The starting design is an antibody Fv modelled against a DUF4279 domain-containing protein from Paenibacillus.

Target: MKKTNVMVEFIITGDELNPNMVTEKLEMIPHHNWLKGDAIPGKSLTRKDSCWIISTGYEESLDINEQLEKMINRLSKKTNVLKEIKAMYNLDFLFAIIVNVENNEKPSMYFDSRFIEFTNDIKSEFYIDLYIY

Starting design: VH: EVQLQESGPSLVKPSQTLSLTCSVTGDSIDDFLASWIRKFPGNKLEYMGYIADGDGTIYHPSLKSRISITRDTSKNQYYLQLNSVTTEDTATYYCASTSRSVWGAGTTVTVSS VL: DIVLTQSPATLSVTPGDSVSLSCRASQSVGELLHWYQQKSHESPRLLIKYASQRVSGIPSRFSGSGSGTDFTLSINSVETEDFGMYFCQQNYTPDYTFGGGTKLEIK

Backbone model:
Amino acid sequence: MKKTNVMVEFIITGDELNPNMVTEKLEMIPHHNWLKGDAIPGKSLTRKDSCWIISTGYEESLDINEQLEKMINRLSKKTNVLKEIKAMYNLDFLFAIIVNVENNEKPSMYFDSRFIEFTNDIKSEFYIDLYIY
Amino acid sequence: EVQLQESGPSLVKPSQTLSLTCSVTGDSIDDFLASWIRKFPGNKLEYMGYIADGDGTIYHPSLKSRISITRDTSKNQYYLQLNSVTTEDTATYYCASTSRSVWGAGTTVTVSS
Amino acid sequence: DIVLTQSPATLSVTPGDSVSLSCRASQSVGELLHWYQQKSHESPRLLIKYASQRVSGIPSRFSGSGSGTDFTLSINSVETEDFGMYFCQQNYTPDYTFGGGTKLEIK
Repeated sequence: MKKTNVMVEFIITGDELNPNMVTEKLEMIPHHNWLKGDAIPGKSLTRKDSCWIISTGYEESLDINEQLEKMINRLSKKTNVLKEIKAMYNLDFLFAIIVNVENNEKPSMYFDSRFIEFTNDIKSEFYIDLYIY
Repeated sequence: EVQLQESGPSLVKPSQTLSLTCSVTGDSIDDFLASWIRKFPGNKLEYMGYIADGDGTIYHPSLKSRISITRDTSKNQYYLQLNSVTTEDTATYYCASTSRSVWGAGTTVTVSS
Repeated sequence: DIVLTQSPATLSVTPGDSVSLSCRASQSVGELLHWYQQKSHESPRLLIKYASQRVSGIPSRFSGSGSGTDFTLSINSVETEDFGMYFCQQNYTPDYTFGGGTKLEIK
């Protein structure tokens, strides 16, 4: 029986971004990355932006803050570098919060002051993809 | 000030495993990206691979079947293991944080019977 | 993987000469091309990052140019301390590579 699960991704995008510059600057290896113009696997479309992504992976969870805190703990030491590269290369930052609800077991979904302060400090946006099964 | 120092054997026999240690002082390696690079006789450089926070690694494709880069954050050390060495693995081996522009002094390893 | 071809392999000059070292990539690397100097018995030293950005503390006689596949390291008025090996390096792909090097030697 599948259980409710959550994944948080931190996503860096840019029109002229090379992801390996981000890897070097942040000293973090991404889980996913691509360049503008790369083929999208299994489709006739190409990537519209370059992208660098780190992820918690999907985890059983009834509280999205478990995954948000894991991500922020990794990124909190990198705040100054994040601000520098965002300004230098005109990058966009995004948290993607992917929630798969199973068997009506809804997770707690709230945004605490730590998350709000962190995303504001680095000028990041976020969105939720909610899937109910 | 961050400093890196390589240590390990100077002579290894063919078919054996080369094991090197990089000791880091001056900062914790918890969030470092660290690299192993070697210089062959004839002054050719090869970027062997690197390890980052979370223990993710990237290896040079020609070495992928026999290289392992690991770390121990409690000892503040990085490790290179290169299996099944041949005389063509004779080189000076460097550990480095290229993003921080910090290199070890290098250690010369000869592979010979 | 991306092959970086450096030319010439050896460049013999007199101090005071101005020189250019070439690095050509087998495919575009954008501006993710870096230049290192290595003198005898020393570790490599980063001179130029991202094709044209001189590293702090590097003399102004060193400059870099190019993008895509063709890159140049220029040394205006070579000094005796500049003799040694010069390498280009790309980090456009995750499997980073170095060029074969150019030896700068006294004529």

Numbering is sequential along each chain. H: and L: mark the antibody's heavy and light chains, and unprefixed residues belong to the target. All structures and outcomes here are computed, and none has been checked by experiment.

The light chain lies against Asn18 and the helix bearing Asn20, Met21, Glu24 and Lys25. The heavy chain covers the following loop at Glu27 and Ile29 and reaches across to Lys78. Each step mutates the template, the best design so far, and is judged against it.

## Step 1

H:Ala52 rests against Ile29, and L:Tyr96 hydrogen-bonds to Glu24. What follows from changing H:alanine 52 to serine and L:tyrosine 96 to phenylalanine?

Prediction: The pair is predicted to be harmless, and the template stays. H:Ser52 hydrogen-bonds to the Ile29 backbone. L:Phe96 loses hold of Glu24, but L:His34 and L:Tyr50 bond to it instead, which may compensate.

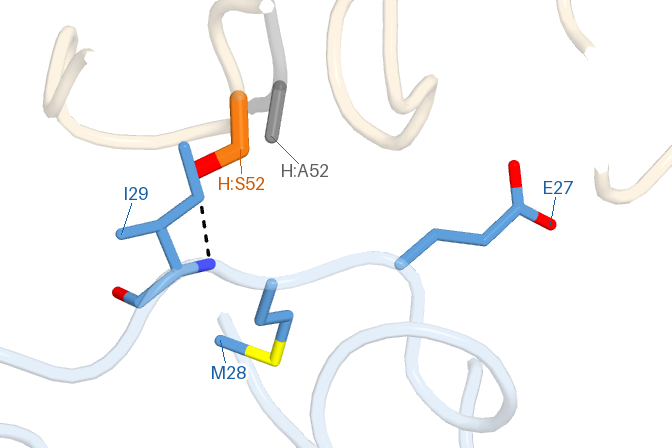
H:Alanine 52 to serine beside Glu27, Met28 and Ile29, with the old side chain gray, the new one orange and the target blue. Here and below, any dashes link polar atoms that lie close in one sampled model; the text counts only contacts that most of the models share.

## Step 2

H:Asp31 forms a salt bridge with Lys78, while L:Tyr92 lies against Asn18 and Leu35. How does the design fare with H:aspartate 31 to serine and L:tyrosine 92 to valine?

Prediction: It is predicted to bind worse. Backbone hydrogen bonds to Lys78 and Asn20 survive, but the salt bridge and the ring's packing disappear. Either loss could be responsible.

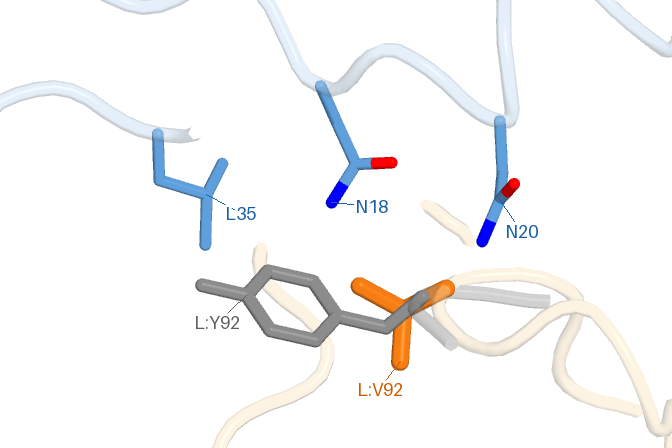
L:Tyrosine 92 to valine, with Asn18, Asn20 and Leu35.

## Step 3

L:Tyr50 leans on Met21 and Lys25. What happens when L:tyrosine 50 to phenylalanine joins L:tyrosine 92 to histidine, beside Asn18 and Leu35?

Prediction: The pair comes out far behind, and the antibody has no reliable placement. Both positions remain aromatic, so rings alone appear insufficient, but the mutations cannot be judged separately.

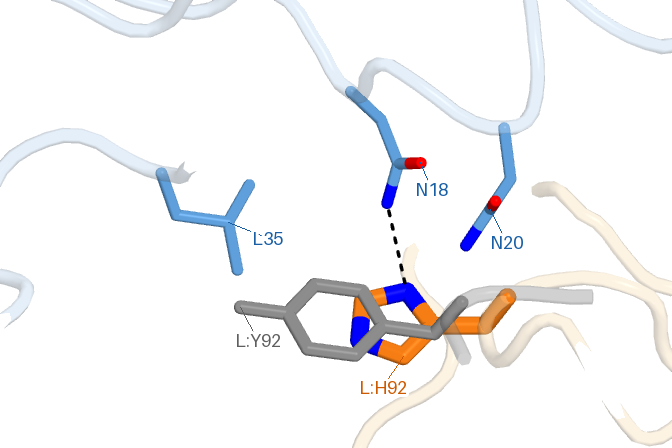
L:Tyrosine 92 to histidine, with Asn18, Asn20 and Leu35.

## Step 4

H:Phe32 only grazes Glu27, as H:Thr98 does Glu24. What comes of H:phenylalanine 32 to leucine with H:threonine 98 to histidine?

Prediction: Binding is predicted to be much worse, with no dependable arrangement of the complex. Such faint original contacts do not explain this; the mutations may disturb the shape of the binding loops.

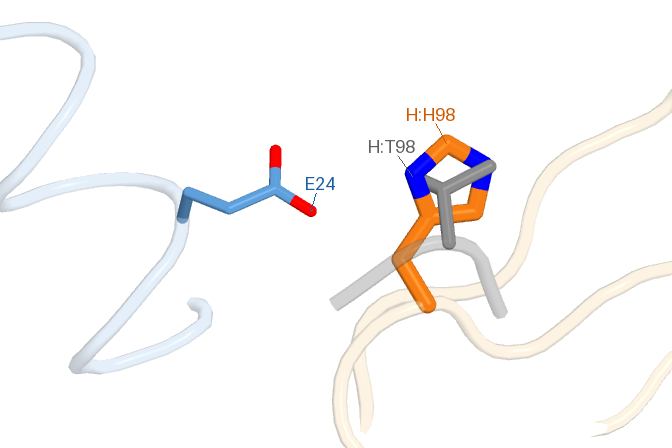
H:Threonine 98 to histidine, near Glu24.

## Step 5

H:Tyr50 sits against Ile29. What is the effect of H:tyrosine 50 to isoleucine?

Prediction: The mutation is predicted to be harmful. H:Ile50 still touches Ile29, but L:Pro94 leaves Asn20 and the L:Asn91 backbone bonds there instead. The broad ring may help set how the antibody sits.

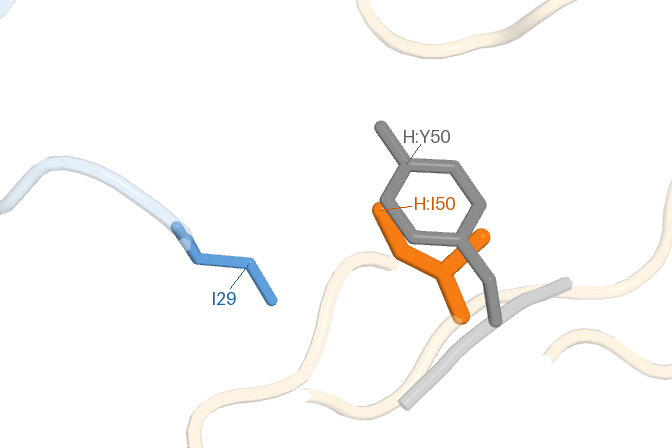
H:Tyrosine 50 to isoleucine, next to Ile29.

## Step 6

L:Tyr50 covers Met21 and Lys25, and L:Tyr92 covers Asn18 and Leu35. How do L:tyrosine 50 to tryptophan and L:tyrosine 92 to leucine compare?

Prediction: This design falls far behind the template, and its position on the target is uncertain. Tryptophan may fit poorly against the helix, although the leucine could also contribute.

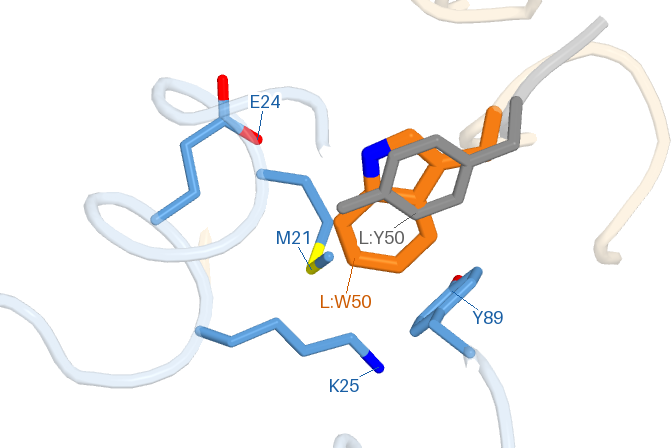
L:Tyrosine 50 to tryptophan, with Met21, Glu24, Lys25 and Tyr89.

## Step 7

H:Arg100 makes a salt bridge with Glu27, and L:Asn91 brushes Asn18, Asn20 and Glu24. What do H:arginine 100 to isoleucine and L:asparagine 91 to valine do?

Prediction: Together they are predicted to be very harmful, leaving no trustworthy binding geometry. Both put hydrocarbon beside acidic residues, plausibly depriving those charges of partners.

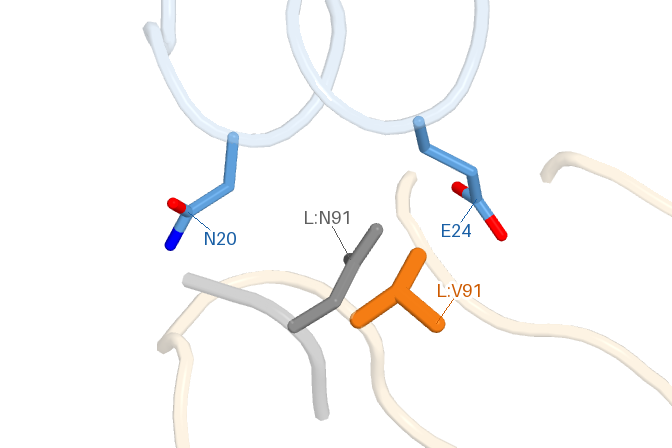
L:Asparagine 91 to valine, near Asn20 and Glu24.

## Step 8

H:Asp31 pairs with Lys78, and H:Phe32 skims Glu27. Where do H:aspartate 31 to glutamate and H:phenylalanine 32 to histidine leave the design?

Prediction: It comes out far behind, without a well-defined complex. Keeping the negative charge is not enough here; the longer acid or its newly polar neighbour may unsettle the loop.

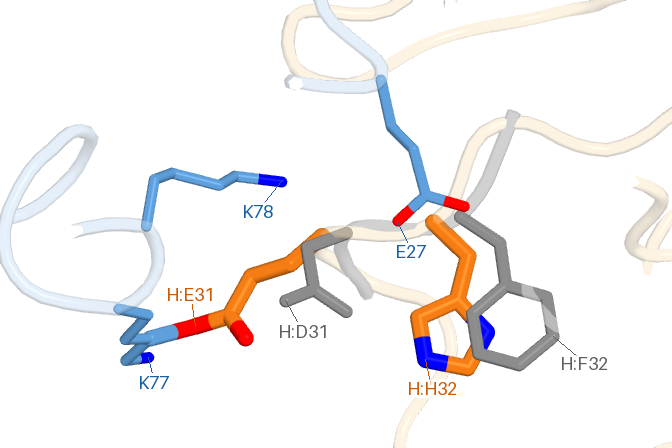
H:Aspartate 31 to glutamate and H:phenylalanine 32 to histidine, with Glu27, Lys77 and Lys78.

## Step 9

H:Gly56 hardly reaches Ile29. Does H:glycine 56 to tyrosine make a difference?

Prediction: The design comes out about level, so the template stands. H:Tyr56 lies against Ile29 and hydrogen-bonds to His31. There seems to be room for a large side chain, but these added contacts bring no clear gain.

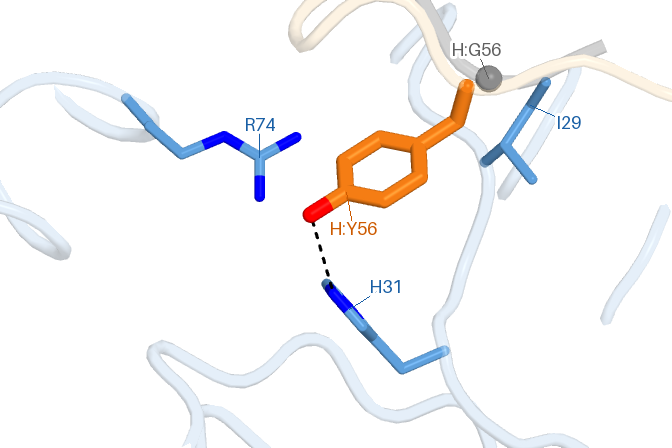
H:Glycine 56 to tyrosine, with Ile29, His31 and Arg74.

## Step 10

L:Asn91 has only glancing contact with Asn18, Asn20 and Glu24. What about L:asparagine 91 to serine?

Prediction: The mutation is predicted to be helpful and enters the template. L:Ser91 hydrogen-bonds to Glu24, L:Tyr50 replaces L:Tyr96 as another donor to that acid, and L:Leu32 settles against Asn20. A small hydroxyl side chain probably reaches the carboxylate while letting the helix sit snugly.

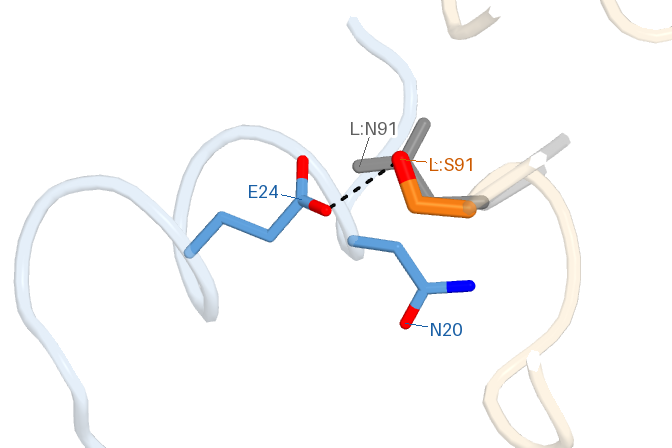
L:Asparagine 91 to serine, near Asn20 and Glu24.

## Step 11

H:Gly56 lies just within reach of Ile29, and H:Ser99 hydrogen-bonds to Glu27. What results from H:glycine 56 to arginine with H:serine 99 to alanine?

Prediction: The pair comes out ahead, and both mutations are carried forward. H:Arg56 lies along Ile29 and His31 and hydrogen-bonds to the backbone of Ile29 and Pro30. H:Ala99 touches Glu27 without the former bond. Arginine's backbone bonds, which tyrosine did not make, could explain the gain, but alanine's share is unknown.

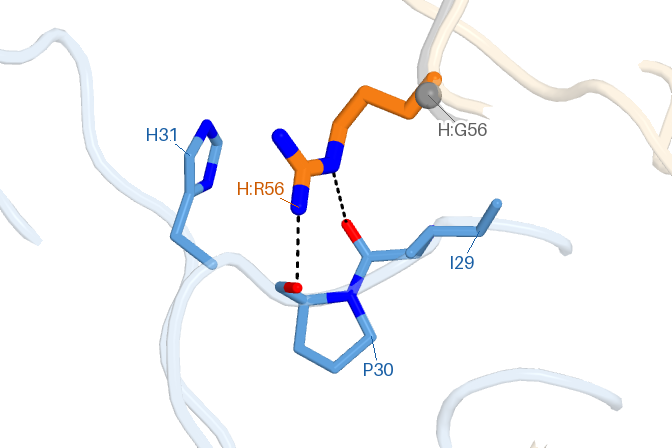
H:Glycine 56 to arginine, with Ile29, Pro30 and His31.

## Step 12

L:Tyr50 now bonds to Glu24 as well as covering Met21 and Lys25, and L:Tyr96 rests on Glu24. How do L:tyrosine 50 to leucine and L:tyrosine 96 to valine fare?

Prediction: They are predicted to bind far worse. L:Leu50 keeps the packing but cannot make the hydrogen bond, and L:Val96 has no lasting target contact. Every replacement of L:Tyr50 has accompanied a large drop, suggesting that its hydroxyl matters, though none was tested alone.

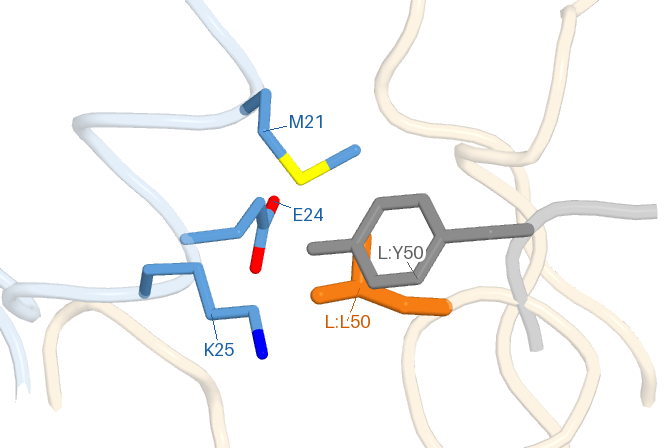
L:Tyrosine 50 to leucine, with Met21, Glu24 and Lys25.

## Step 13

L:Ser91 donates a hydrogen bond to Glu24. What does L:serine 91 to tyrosine do?

Prediction: It comes out behind. L:Tyr91 presses against Glu24 without bonding to it. L:Tyr96 regains its bond to that acid, but L:Tyr50 loses both its own bond and its contact with Lys25. The ring probably crowds a site better suited to serine.

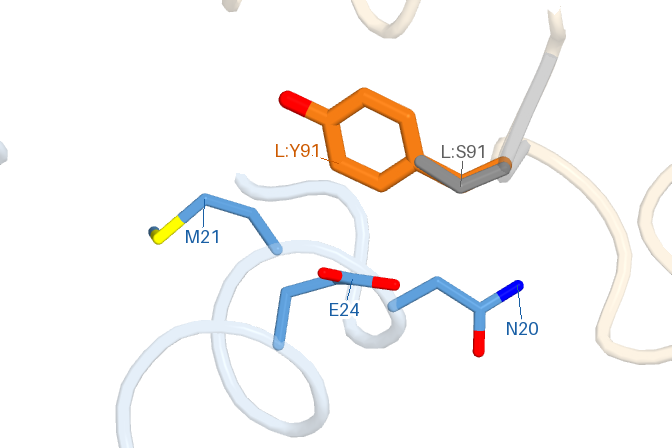
L:Serine 91 to tyrosine, with Asn20, Met21 and Glu24.

## Step 14

H:Ile58 touches Ile29, and L:Tyr92 lies on Asn18 and Leu35. What follows from H:isoleucine 58 to phenylalanine with L:tyrosine 92 to asparagine?

Prediction: The pair is predicted to be neutral and is not adopted. H:Phe58 only brushes Ile29. L:Asn92 keeps the backbone bond to Asn20 and hydrogen-bonds to Asn18, perhaps making up for the lost packing.

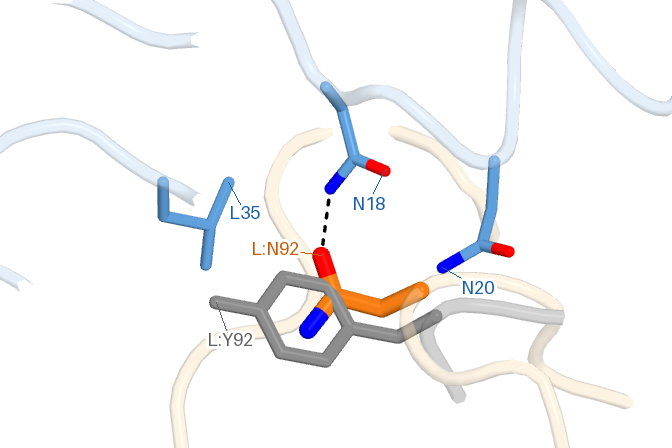
L:Tyrosine 92 to asparagine, with Asn18, Asn20 and Leu35.

## Step 15

H:Phe32 is at the fringe of Glu27, and H:Gly54 has no consistent target contact. What happens with H:phenylalanine 32 to leucine and H:glycine 54 to aspartate?

Prediction: The design is predicted to bind better and becomes the template. H:Asp54 forms a salt bridge with Arg74, the likeliest source of the gain, although H:Arg56 now sits near that like charge. H:Leu32 still only grazes Glu27. Its tolerance here casts suspicion on H:His98 in step 4, though the template has since changed.

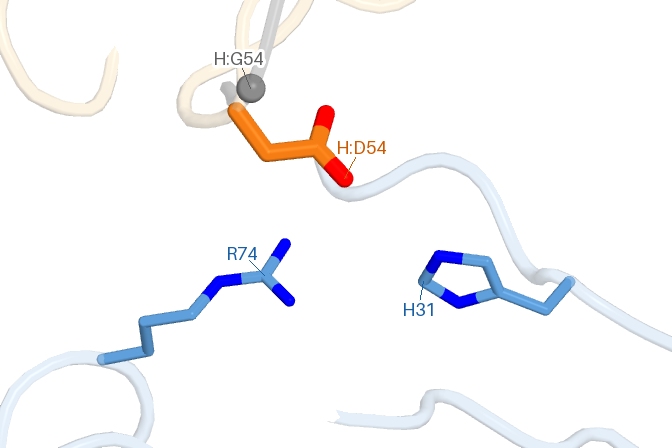
H:Glycine 54 to aspartate, with His31 and Arg74.

## What the predictions favor

The best design carries H:Leu32, H:Asp54, H:Arg56, H:Ala99 and L:Ser91, and is predicted to bind far better than the starting design, with a confidently modelled interface.

Final design: VH: EVQLQESGPSLVKPSQTLSLTCSVTGDSIDDLLASWIRKFPGNKLEYMGYIADDDRTIYHPSLKSRISITRDTSKNQYYLQLNSVTTEDTATYYCASTARSVWGAGTTVTVSS VL: DIVLTQSPATLSVTPGDSVSLSCRASQSVGELLHWYQQKSHESPRLLIKYASQRVSGIPSRFSGSGSGTDFTLSINSVETEDFGMYFCQQSYTPDYTFGGGTKLEIK

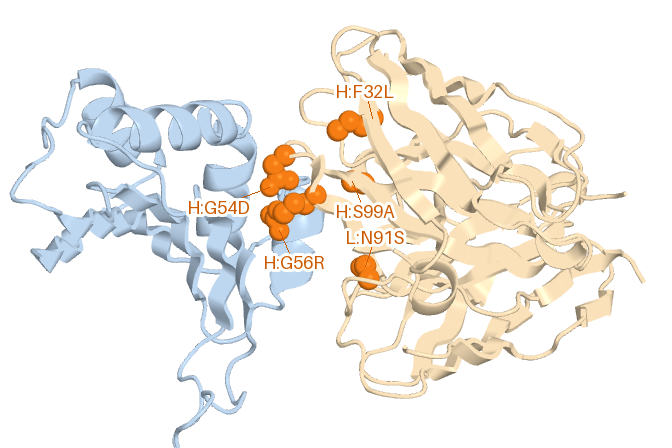
The whole final complex, with the target pale blue, the antibody pale orange and side chains that differ from the start as orange spheres.

On the target's helix, the predictions favor hydroxyl donors for Glu24: a small serine at L:91, and a tyrosine at L:50 that also covers Met21 and Lys25. Beside Asn18, L:92 appears to accept tyrosine or asparagine, with its backbone bonded to Asn20.

Along the loop, they favor an aromatic ring at H:50 against Ile29 and a long donor, H:Arg56, reaching the backbone of Ile29 and Pro30. Charges are matched, with H:Arg100 facing Glu27, and H:Asp53 and H:Asp54 facing Arg74.

The changes to avoid are bulk at L:91 and isoleucine at H:50. On the weaker evidence of paired mutations, the predictions also disfavor replacing L:Tyr50, H:Arg100 or H:Asp31, and placing histidine at H:98.